The target was TusA, a small sulfurtransferase that relays sulfur between proteins, and the binder was a 123-residue nanobody.

Target sequence: MTENENIKPKLLVDCVGLYCPIPIFNTATEMEKLMPGEVLEMVTGDPAAVQDIPRWAKRAGHKLIKLFKEGEQFHFLIQKG

Starting binder sequence: DVQLVESGGGLVQPGGSLRLSCAASGFTSSINFMSWFRQAPGKEREFIGAILIKNGITYYADSEKGRFTISRDNSKNTLYLQMNSLRPEDTAVYYCAAYVRLSLNPHGYIEYWGQGTLVTVSS

In silico complex, binder last:
């Protein structure tokens, strides 16, 4: 797993305290700043994002690399496609 | 400023179809996203779906299960909601929303809302 420790997001999108549909909009907007292959991290406490973000990423042509919970917050690592 | 006007609502029998329109005017080139919501009497406003203006990618709430389609006319700044196989529980006021990103608030949007159009599904 040493290769996974080199996953360094280019950009952090802070969506703590935001709710559907805003985390999707913020993630989509900031993803436009990245080049294909670069990784965005988004963090939110909205449990709806657990279903919404992977679905959005697939439709947008991006790849969800990792989804994990730390405290009350969900973290999404999404690679631009 | 952005102004939104919904239209196309009305009375339709179960199983019928309607196409709602949302005409956007004003500083429409600044719009990042548009979306549809609905609110039935006594219920909270419900997200239906959204479209990214720049690339046309759409996203839908699971509850509509493929009965609704969002599209946009690039030449007219008009957002559409095609609703098929309508049921009485689809009765609601349908709202169009547009989202403009503030340059001073990179994590937020100014939300513009229409006044809504009533859809009644009844036999």
């Amino acid at each position: 797993m040493t290769e996974n420790e080199n996953i360094k997001p280019k950009l952090l999108v802070d969506c703590v305290g935001l709710y559907c549909p805003i985390p999707i909009f913020n993630t989509a907007t900031e993803m436009e700043k990245l080049m294909p292959g670069e990784v965005l991290e988004m963090v939110t406490g909205d449990p709806a994002a657990v279903q919404d973000i992977p679905r959005w990423a697939k439709r947008a042509g991006h790849k969800l690399i990792k989804l994990f919970k730390e405290g009350e917050q969900f973290h999404f690592l999404i690679q631009k496609g | 400023d952005v102004q939104l006007v919904e239209s196309g609502g009305g009375l339709v029998q179960p199983g019928g179809s309607l196409r709602l329109s949302c005409a956007a005017s004003g500083f429409t080139s600044s719009i990042n996203f548009m979306s549809w919501f609905r609110q039935a009497p006594g219920k909270e406003r419900e997200f239906i779906g959204a479209i990214l203006i720049k690339n046309g990618i759409t996203y839908y709430a699971d509850s509509e299960k493929g009965r609704f389609t969002i599209s946009r006319d690039n030449s007219k700044n008009t957002l559409y909601l095609q609703m098929n196989s309508l049921r009485p529980e689809d009765t609601a006021v349908y709202y169009c929303a547009a989202y403009v990103r503030l340059s001073l608030n990179p994590h937020g949007y100014i939300e513009y809302w229409g006044q809504g159009t009533l859809v009644t599904v009844s036999s």

Residues are numbered sequentially along each chain, not by an antibody convention. The site on TusA was mostly helical, taking in residues from Ile22 to Glu32 and from Asp52 to Ala60, along with loop residues such as Cys20 and Pro21. The nanobody faced it with its three variable loops, CDR1, CDR2 and CDR3, and part of its framework.

All structures and binding outcomes described here were computed, not measured. Each candidate was made by mutating the running best, initially the starting binder, and its mutations were carried forward only if it improved on that design.

## Candidate 1: R101N

The binder's Arg101, in CDR3, formed a salt bridge with target Glu30 while lying near the positively charged target Lys33. The interaction made by the R101N variant was predicted to keep roughly the strength of the running best. Asn101 made no lasting contact, so losing the attraction may have been offset by relieving the repulsion.

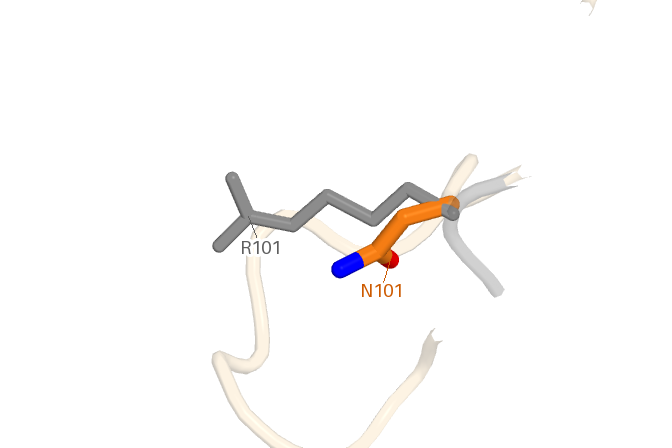
R101N, with the old binder overlaid on the new pose, the old side chain gray and the new one orange; target residues, blue in close-ups, are too distant to appear here. In every panel, a dashed line is a polar contact in that particular model; the text counts only contacts that most of the models share.

## Candidate 2: I57L

The binder's Ile57, in CDR2, had no stable contact with TusA. When I57L was evaluated, it was predicted to bind about as strongly as the running best. Leu57 only grazed target Ala60, suggesting that rearranging the same aliphatic bulk added little.

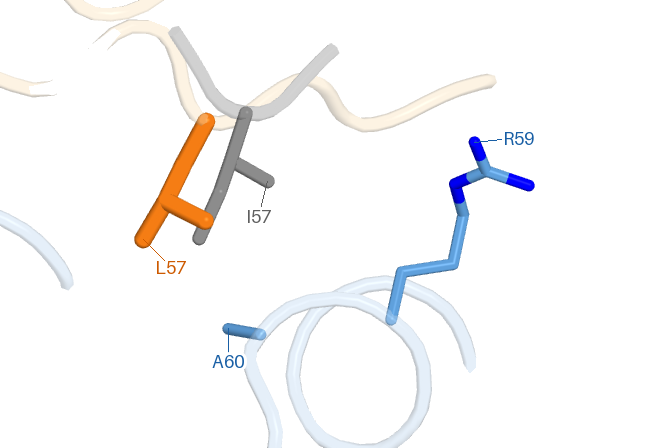
I57L beside target Arg59 and Ala60.

## Candidate 3: Y59A

The binder's Tyr59, in CDR2, rested against target Ile24 and Asp52 and hydrogen-bonded to the latter. Per the model, Y59A probably left recognition of the target intact. Ala59 contacted target Ile24 and Phe25, and this nonpolar packing may have compensated for the missing ring and hydrogen bond.

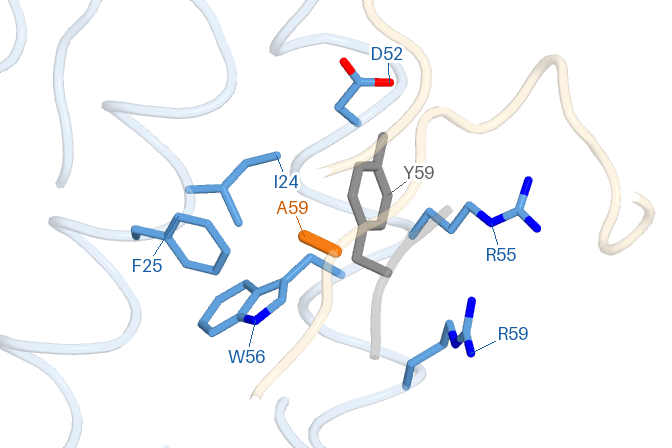
Y59A among target Ile24, Phe25, Asp52, Arg55, Trp56 and Arg59.

## Candidate 4: R101Q

Neutral glutamine replaced the binder's Arg101, which paired with target Glu30 near target Lys33. The R101Q variant was predicted to engage the target about as strongly as the running best did. Like asparagine, glutamine found no steady partner, reinforcing the inference that this salt bridge brought little net benefit.

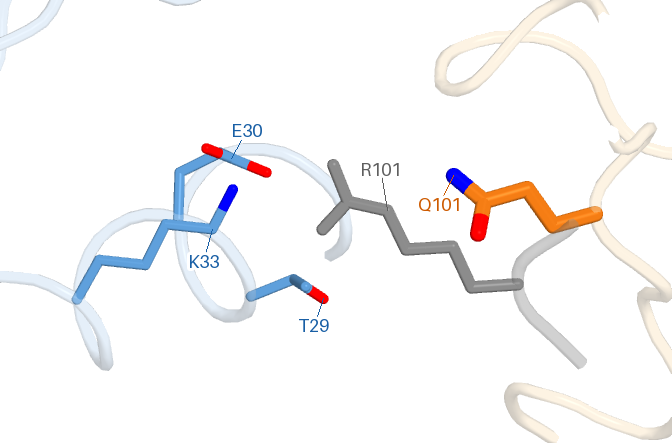
R101Q near target Thr29, Glu30 and Lys33.

## Candidate 5: T58V

The binder's Thr58, in CDR2, made no persistent target contact, and valine exchanged its hydroxyl for a methyl group. With T58V swapped in, predicted binding ended up much like that of the running best. The variant could not be placed reliably on TusA, so contacts offered no explanation.

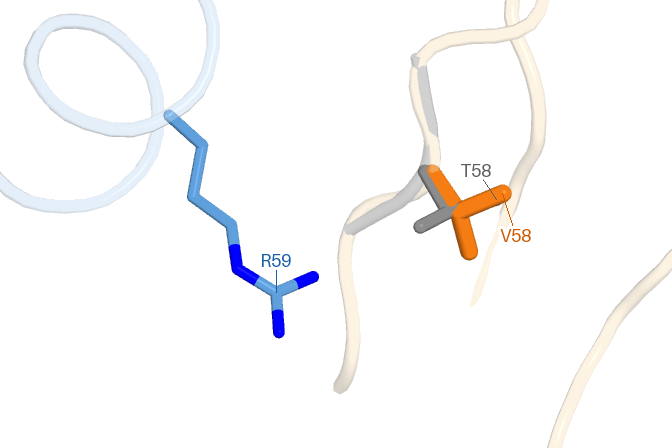
T58V overlaid on the earlier design's pose, beside target Arg59.

## Candidate 6: F33S+I57E

Serine replaced the binder's Phe33, a CDR1 residue lying against target Phe25, while glutamate replaced the unengaged Ile57. The F33S+I57E variant's predicted affinity was lower than that of the running best. Its binding geometry was uncertain. Losing aromatic packing was a plausible cause, but the added negative charge could also have contributed.

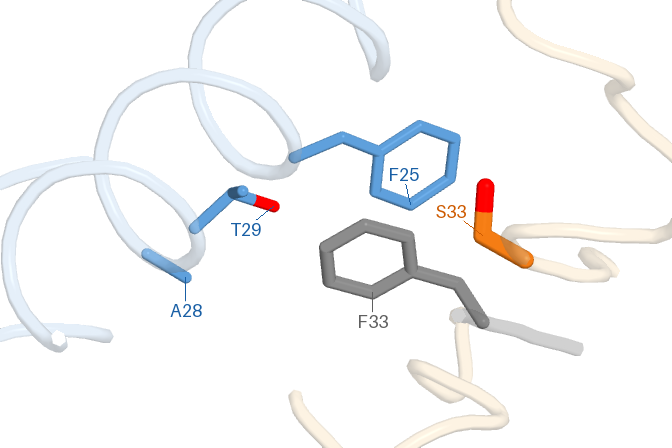
F33S with target Phe25, Ala28 and Thr29.

## Candidate 7: T58V+Y109P

Valine again replaced the binder's unengaged Thr58, and proline replaced Tyr109, a CDR3 residue touching target Ile22. The modelled interaction of T58V+Y109P stayed about as strong as that of the running best. No dependable pose emerged, although the outcome hinted that the tyrosine ring was dispensable.

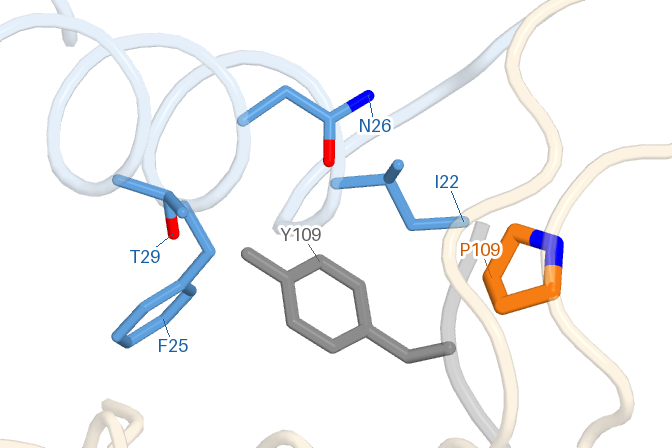
Y109P with target Ile22, Phe25, Asn26 and Thr29.

## Candidate 8: Y109E

This mutation put an acidic side chain where the binder's Tyr109 met target Ile22. On evaluation, Y109E was predicted to bind more weakly than the running best. Its placement was unresolved. Since proline had been tolerated, the likelier problem was the cost of drawing a charge out of water beside a hydrophobic surface, more than the loss of the ring.

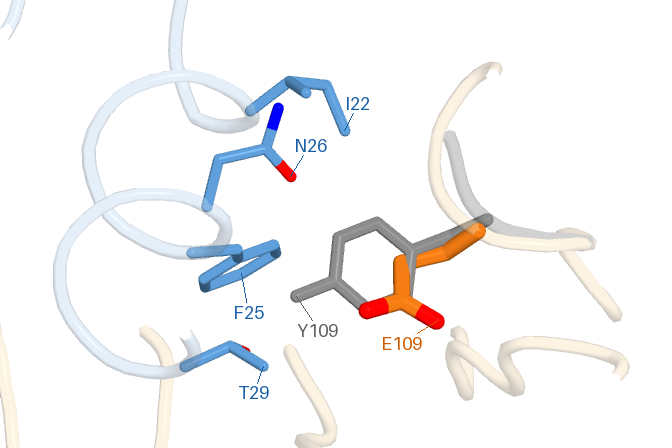
Y109E overlaid on the earlier design's pose, with target Ile22, Phe25, Asn26 and Thr29.

## Candidate 9: F33D+K54H

The binder's Phe33 leaned on target Phe25, and its Lys54, in CDR2, formed a salt bridge with target Glu32. According to the model, F33D+K54H probably impaired recognition of the target. There was no trustworthy structure to inspect. One mutation removed a ring and the other a dependable positive charge, so either or both could have been responsible.

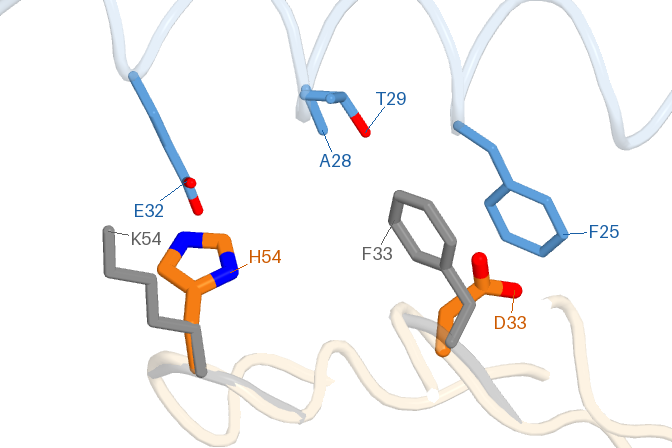
F33D+K54H overlaid on the earlier design's pose, with target Phe25, Ala28, Thr29 and Glu32.

## Candidate 10: I57W+R101F

Aromatic residues replaced the binder's Ile57, which lacked a partner, and Arg101, which paired with target Glu30. In the prediction, I57W+R101F engaged the target about as strongly as the running best did.

Trp57 reached target Ile24 and Trp56, and Phe101 met target Asn26. Elsewhere, binder Pro106 settled against target Cys15 and Asn26, and binder His107 hydrogen-bonded to the backbone of target Val16. These additions brought no clear gain, and the contacts did not reveal why.

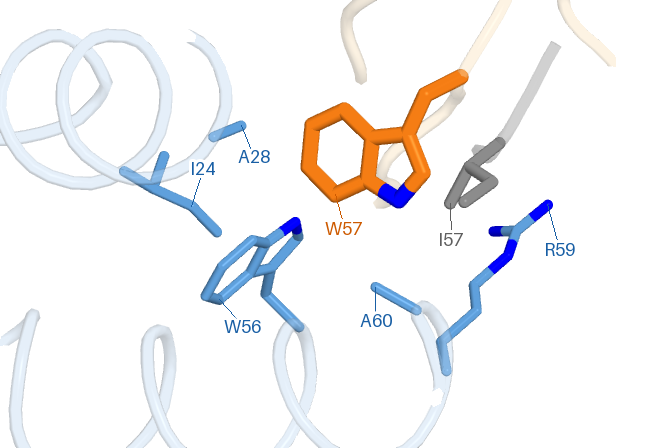
I57W among target Ile24, Ala28, Trp56, Arg59 and Ala60.

## Candidate 11: L52R+I57F

Both mutations fell in the binder's CDR2, where Leu52 touched target Ala28 and Ile57 had no steady contact. With L52R+I57F swapped in, the nanobody ended up a far stronger predicted binder and became the running best.

Arg52 formed a salt bridge with target Glu32, while Phe57 nestled against target Trp56, Arg59 and Ala60. Binder Thr58 also gained a hydrogen bond to target Arg59, and binder Asp62 packed against target Arg55. Charge pairing and a ring covering the helix were both plausible benefits, but this candidate could not separate them.

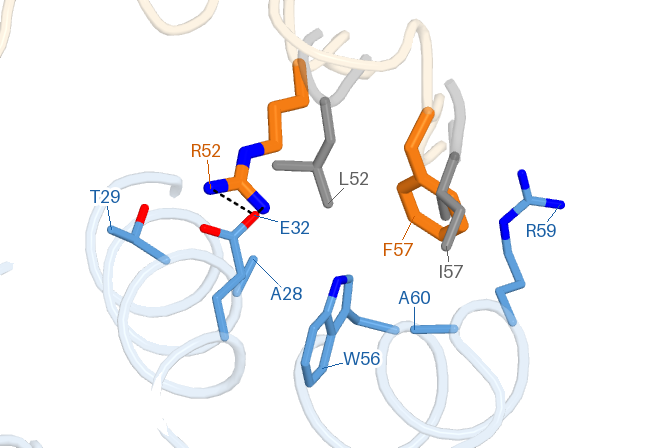
L52R+I57F with target Ala28, Thr29, Glu32, Trp56, Arg59 and Ala60.

## Candidate 12: F57Y

Tyrosine added a hydroxyl to the binder's Phe57, which lay against target Trp56, Arg59 and Ala60. The F57Y variant's computed affinity appeared lower than that of the running best.

Tyr57 retained only Ala60. Binder Phe37 lost target Pro21 and binder Tyr59 lost target Asp52, although Tyr59 gained target Ala28 and binder Arg52 gained target Thr29. Accommodating the hydroxyl may have shifted the wider interface.

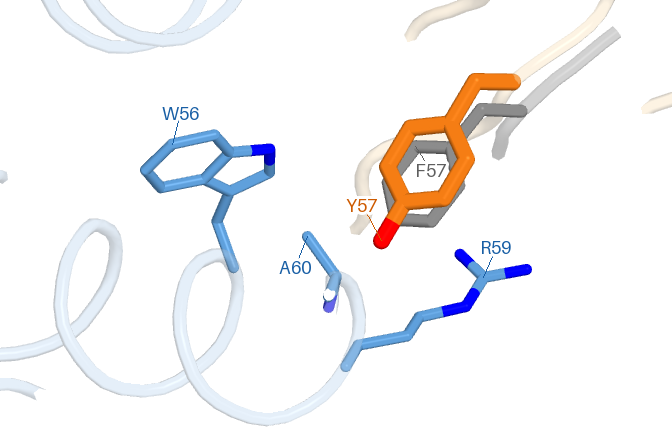
F57Y beside target Trp56, Arg59 and Ala60.

## Candidate 13: R52H

Histidine, shorter and usually neutral, replaced the binder's Arg52, a salt-bridge partner of target Glu32. The interaction made by R52H lost predicted strength against the running best. His52 merely brushed Glu32, and binder Lys54 lost its own bridge to that residue. Leaving the glutamate without either positive partner was a likely cause.

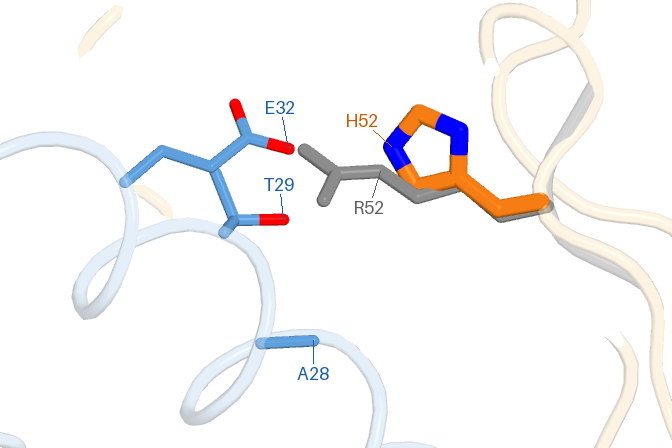
R52H near target Ala28, Thr29 and Glu32.

## Candidate 14: R52S

The much smaller serine next replaced the binder's Arg52 opposite target Glu32. Once evaluated, R52S was expected to bind about as strongly as the running best.

Ser52 had no lasting contact, but the bridge from binder Lys54 survived. Binder Tyr60 gained packing with target Arg59, while binder Arg101 lost its bridge to target Glu30. Arg52 thus seemed dispensable, pointing toward Phe57 as a source of the earlier gain, though removing Leu52 might also have helped.

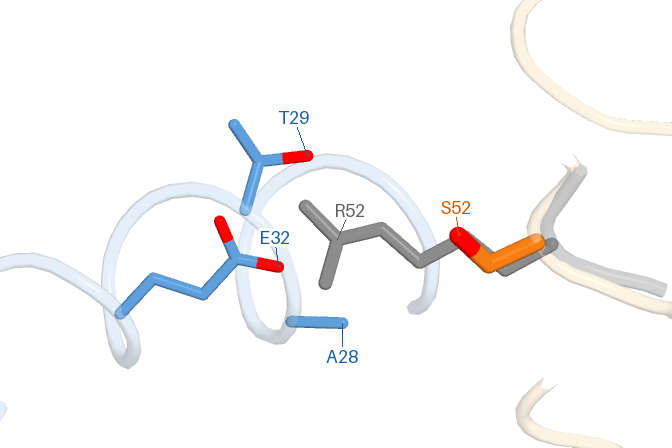
R52S near target Ala28, Thr29 and Glu32.

## Candidate 15: F33K

Lysine took the place of the binder's Phe33, the ring adjoining target Phe25. Per the model, F33K probably impaired recognition of the target severely. No reliable pose was found. All three candidates with a polar or charged residue here had fared worse, and this single mutation most directly suggested a need for hydrophobic packing against Phe25.

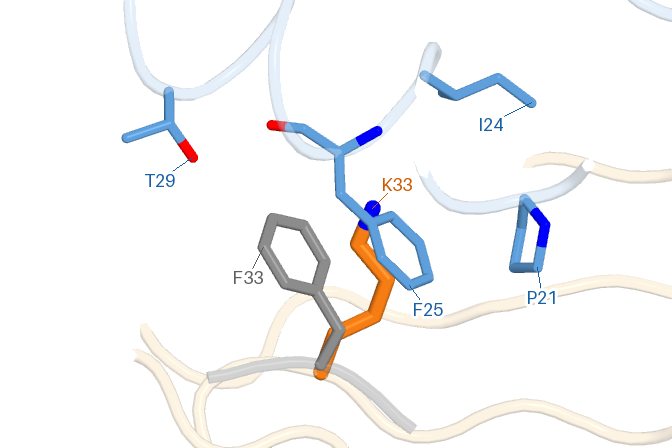
F33K overlaid on the earlier design's pose, with target Pro21, Ile24, Phe25 and Thr29.

## Candidate 16: K54Y

Tyrosine replaced the binder's Lys54, which formed an ion pair with target Glu32. The K54Y variant was predicted to engage the target less strongly than the running best did. Tyr54 lay against Glu32 and hydrogen-bonded to it, but a neutral donor apparently could not substitute for the positive charge.

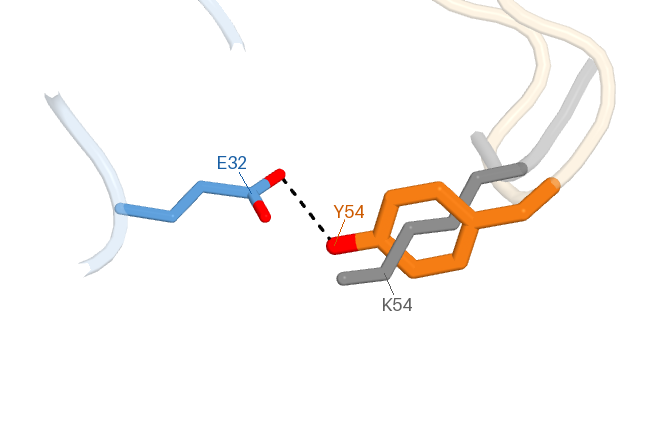
K54Y beside target Glu32.

## Candidate 17: L104Y

The binder's Leu104, in CDR3, had no consistent contact with TusA. Swapping in L104Y left the nanobody binding much like the running best in the model. Tyr104 found no partner either, presumably because this position lay outside the interface.

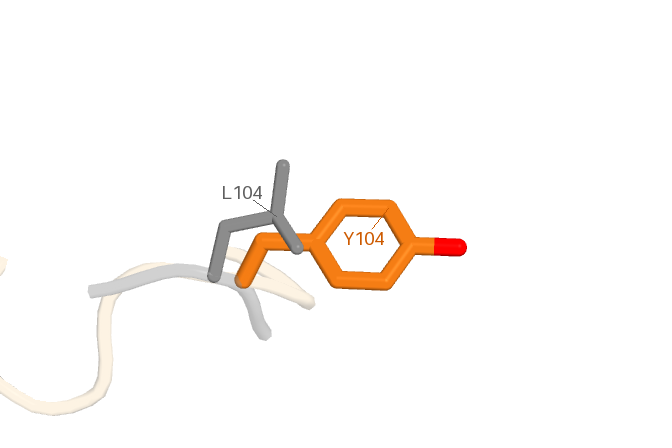
L104Y, with no target residue near enough to be drawn.

## Candidate 18: R52Q

Glutamine offered a neutral amide where the binder's Arg52 bridged to target Glu32. The R52Q variant's predicted affinity was higher than that of the running best, and the mutation was carried forward alongside I57F.

Gln52 only skimmed target Ala28, Thr29 and Glu32, and binder Phe57 lost its contact with target Trp56, so the contacts did not explain the gain. Glutamine may have eased the crowding of positive charge beside binder Lys54 while filling the space better than serine or histidine.

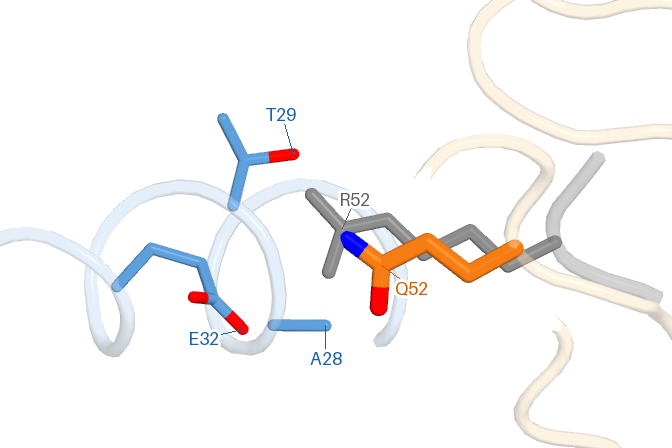
R52Q near target Ala28, Thr29 and Glu32.

## Candidate 19: Y109W

In the running best, the binder's Tyr109 touched target Leu18 and Ile22. The interaction made by Y109W gained predicted strength, making this variant the running best.

Trp109 spread across target Ile22, Phe25 and Asn26 and hydrogen-bonded to Asn26. The backbone of binder Ala61 gained a hydrogen bond to target Arg55, while binder Asp62 stopped packing against that residue. Tryptophan's broad ring and NH donor probably suited a hydrophobic patch with a polar edge, consistent with glutamate's poor showing there.

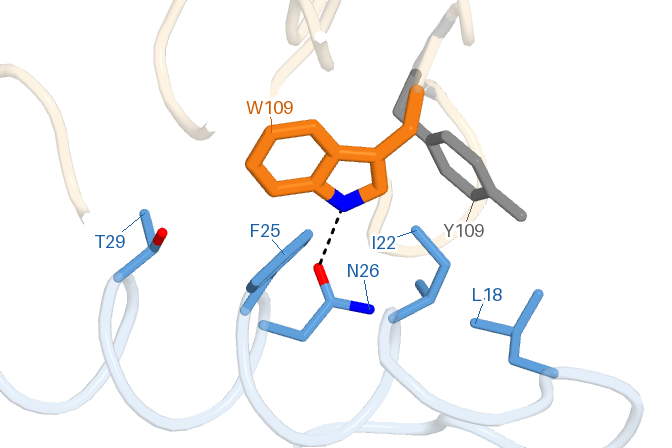
Y109W among target Leu18, Ile22, Phe25, Asn26 and Thr29.

## What the predictions favored

The best design overall was candidate 19, which carried L52Q+I57F+Y109W relative to the starting binder and was predicted to bind far more strongly, with a confidently modelled interface.

Final binder sequence: DVQLVESGGGLVQPGGSLRLSCAASGFTSSINFMSWFRQAPGKEREFIGAIQIKNGFTYYADSEKGRFTISRDNSKNTLYLQMNSLRPEDTAVYYCAAYVRLSLNPHGWIEYWGQGTLVTVSS

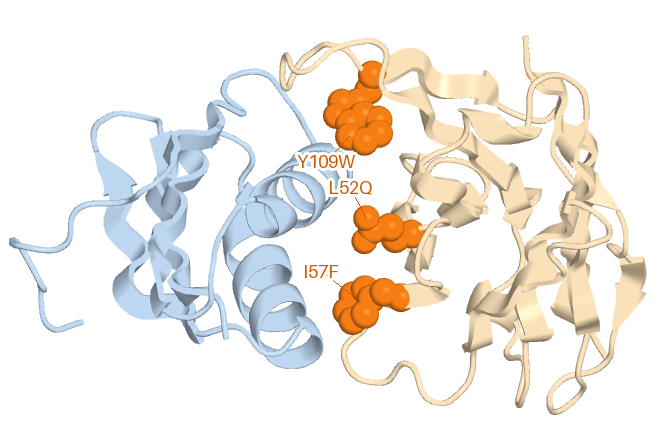
The final complex, with TusA pale blue, the binder pale orange and side chains that differ from the start as orange spheres.

The predictions favored aromatic cover for the target's hydrophobic patch at Pro21, Ile22 and Phe25. The binder supplied it through Phe33, Tyr99 and Trp109, together with framework Phe37 and Phe47. Only positions 33 and 109 of these were varied, and they did best with phenylalanine and tryptophan, respectively. Against target Trp56, Arg59 and Ala60, the preferred side chain was phenylalanine at binder position 57.

Around target Glu32, the predictions favored a positive lysine at binder position 54 and a neutral, polar glutamine at 52, which hydrogen-bonded to Glu32 in the final model. Binder positions 58, 59, 101 and 104 tolerated the substitutions tried, even where these removed a hydrogen bond or salt bridge.

The binder changes that the predictions argued against were polar or charged residues at 33, glutamate at 109, tyrosine in place of Phe57, histidine at 52, and loss of the positive charge at 54.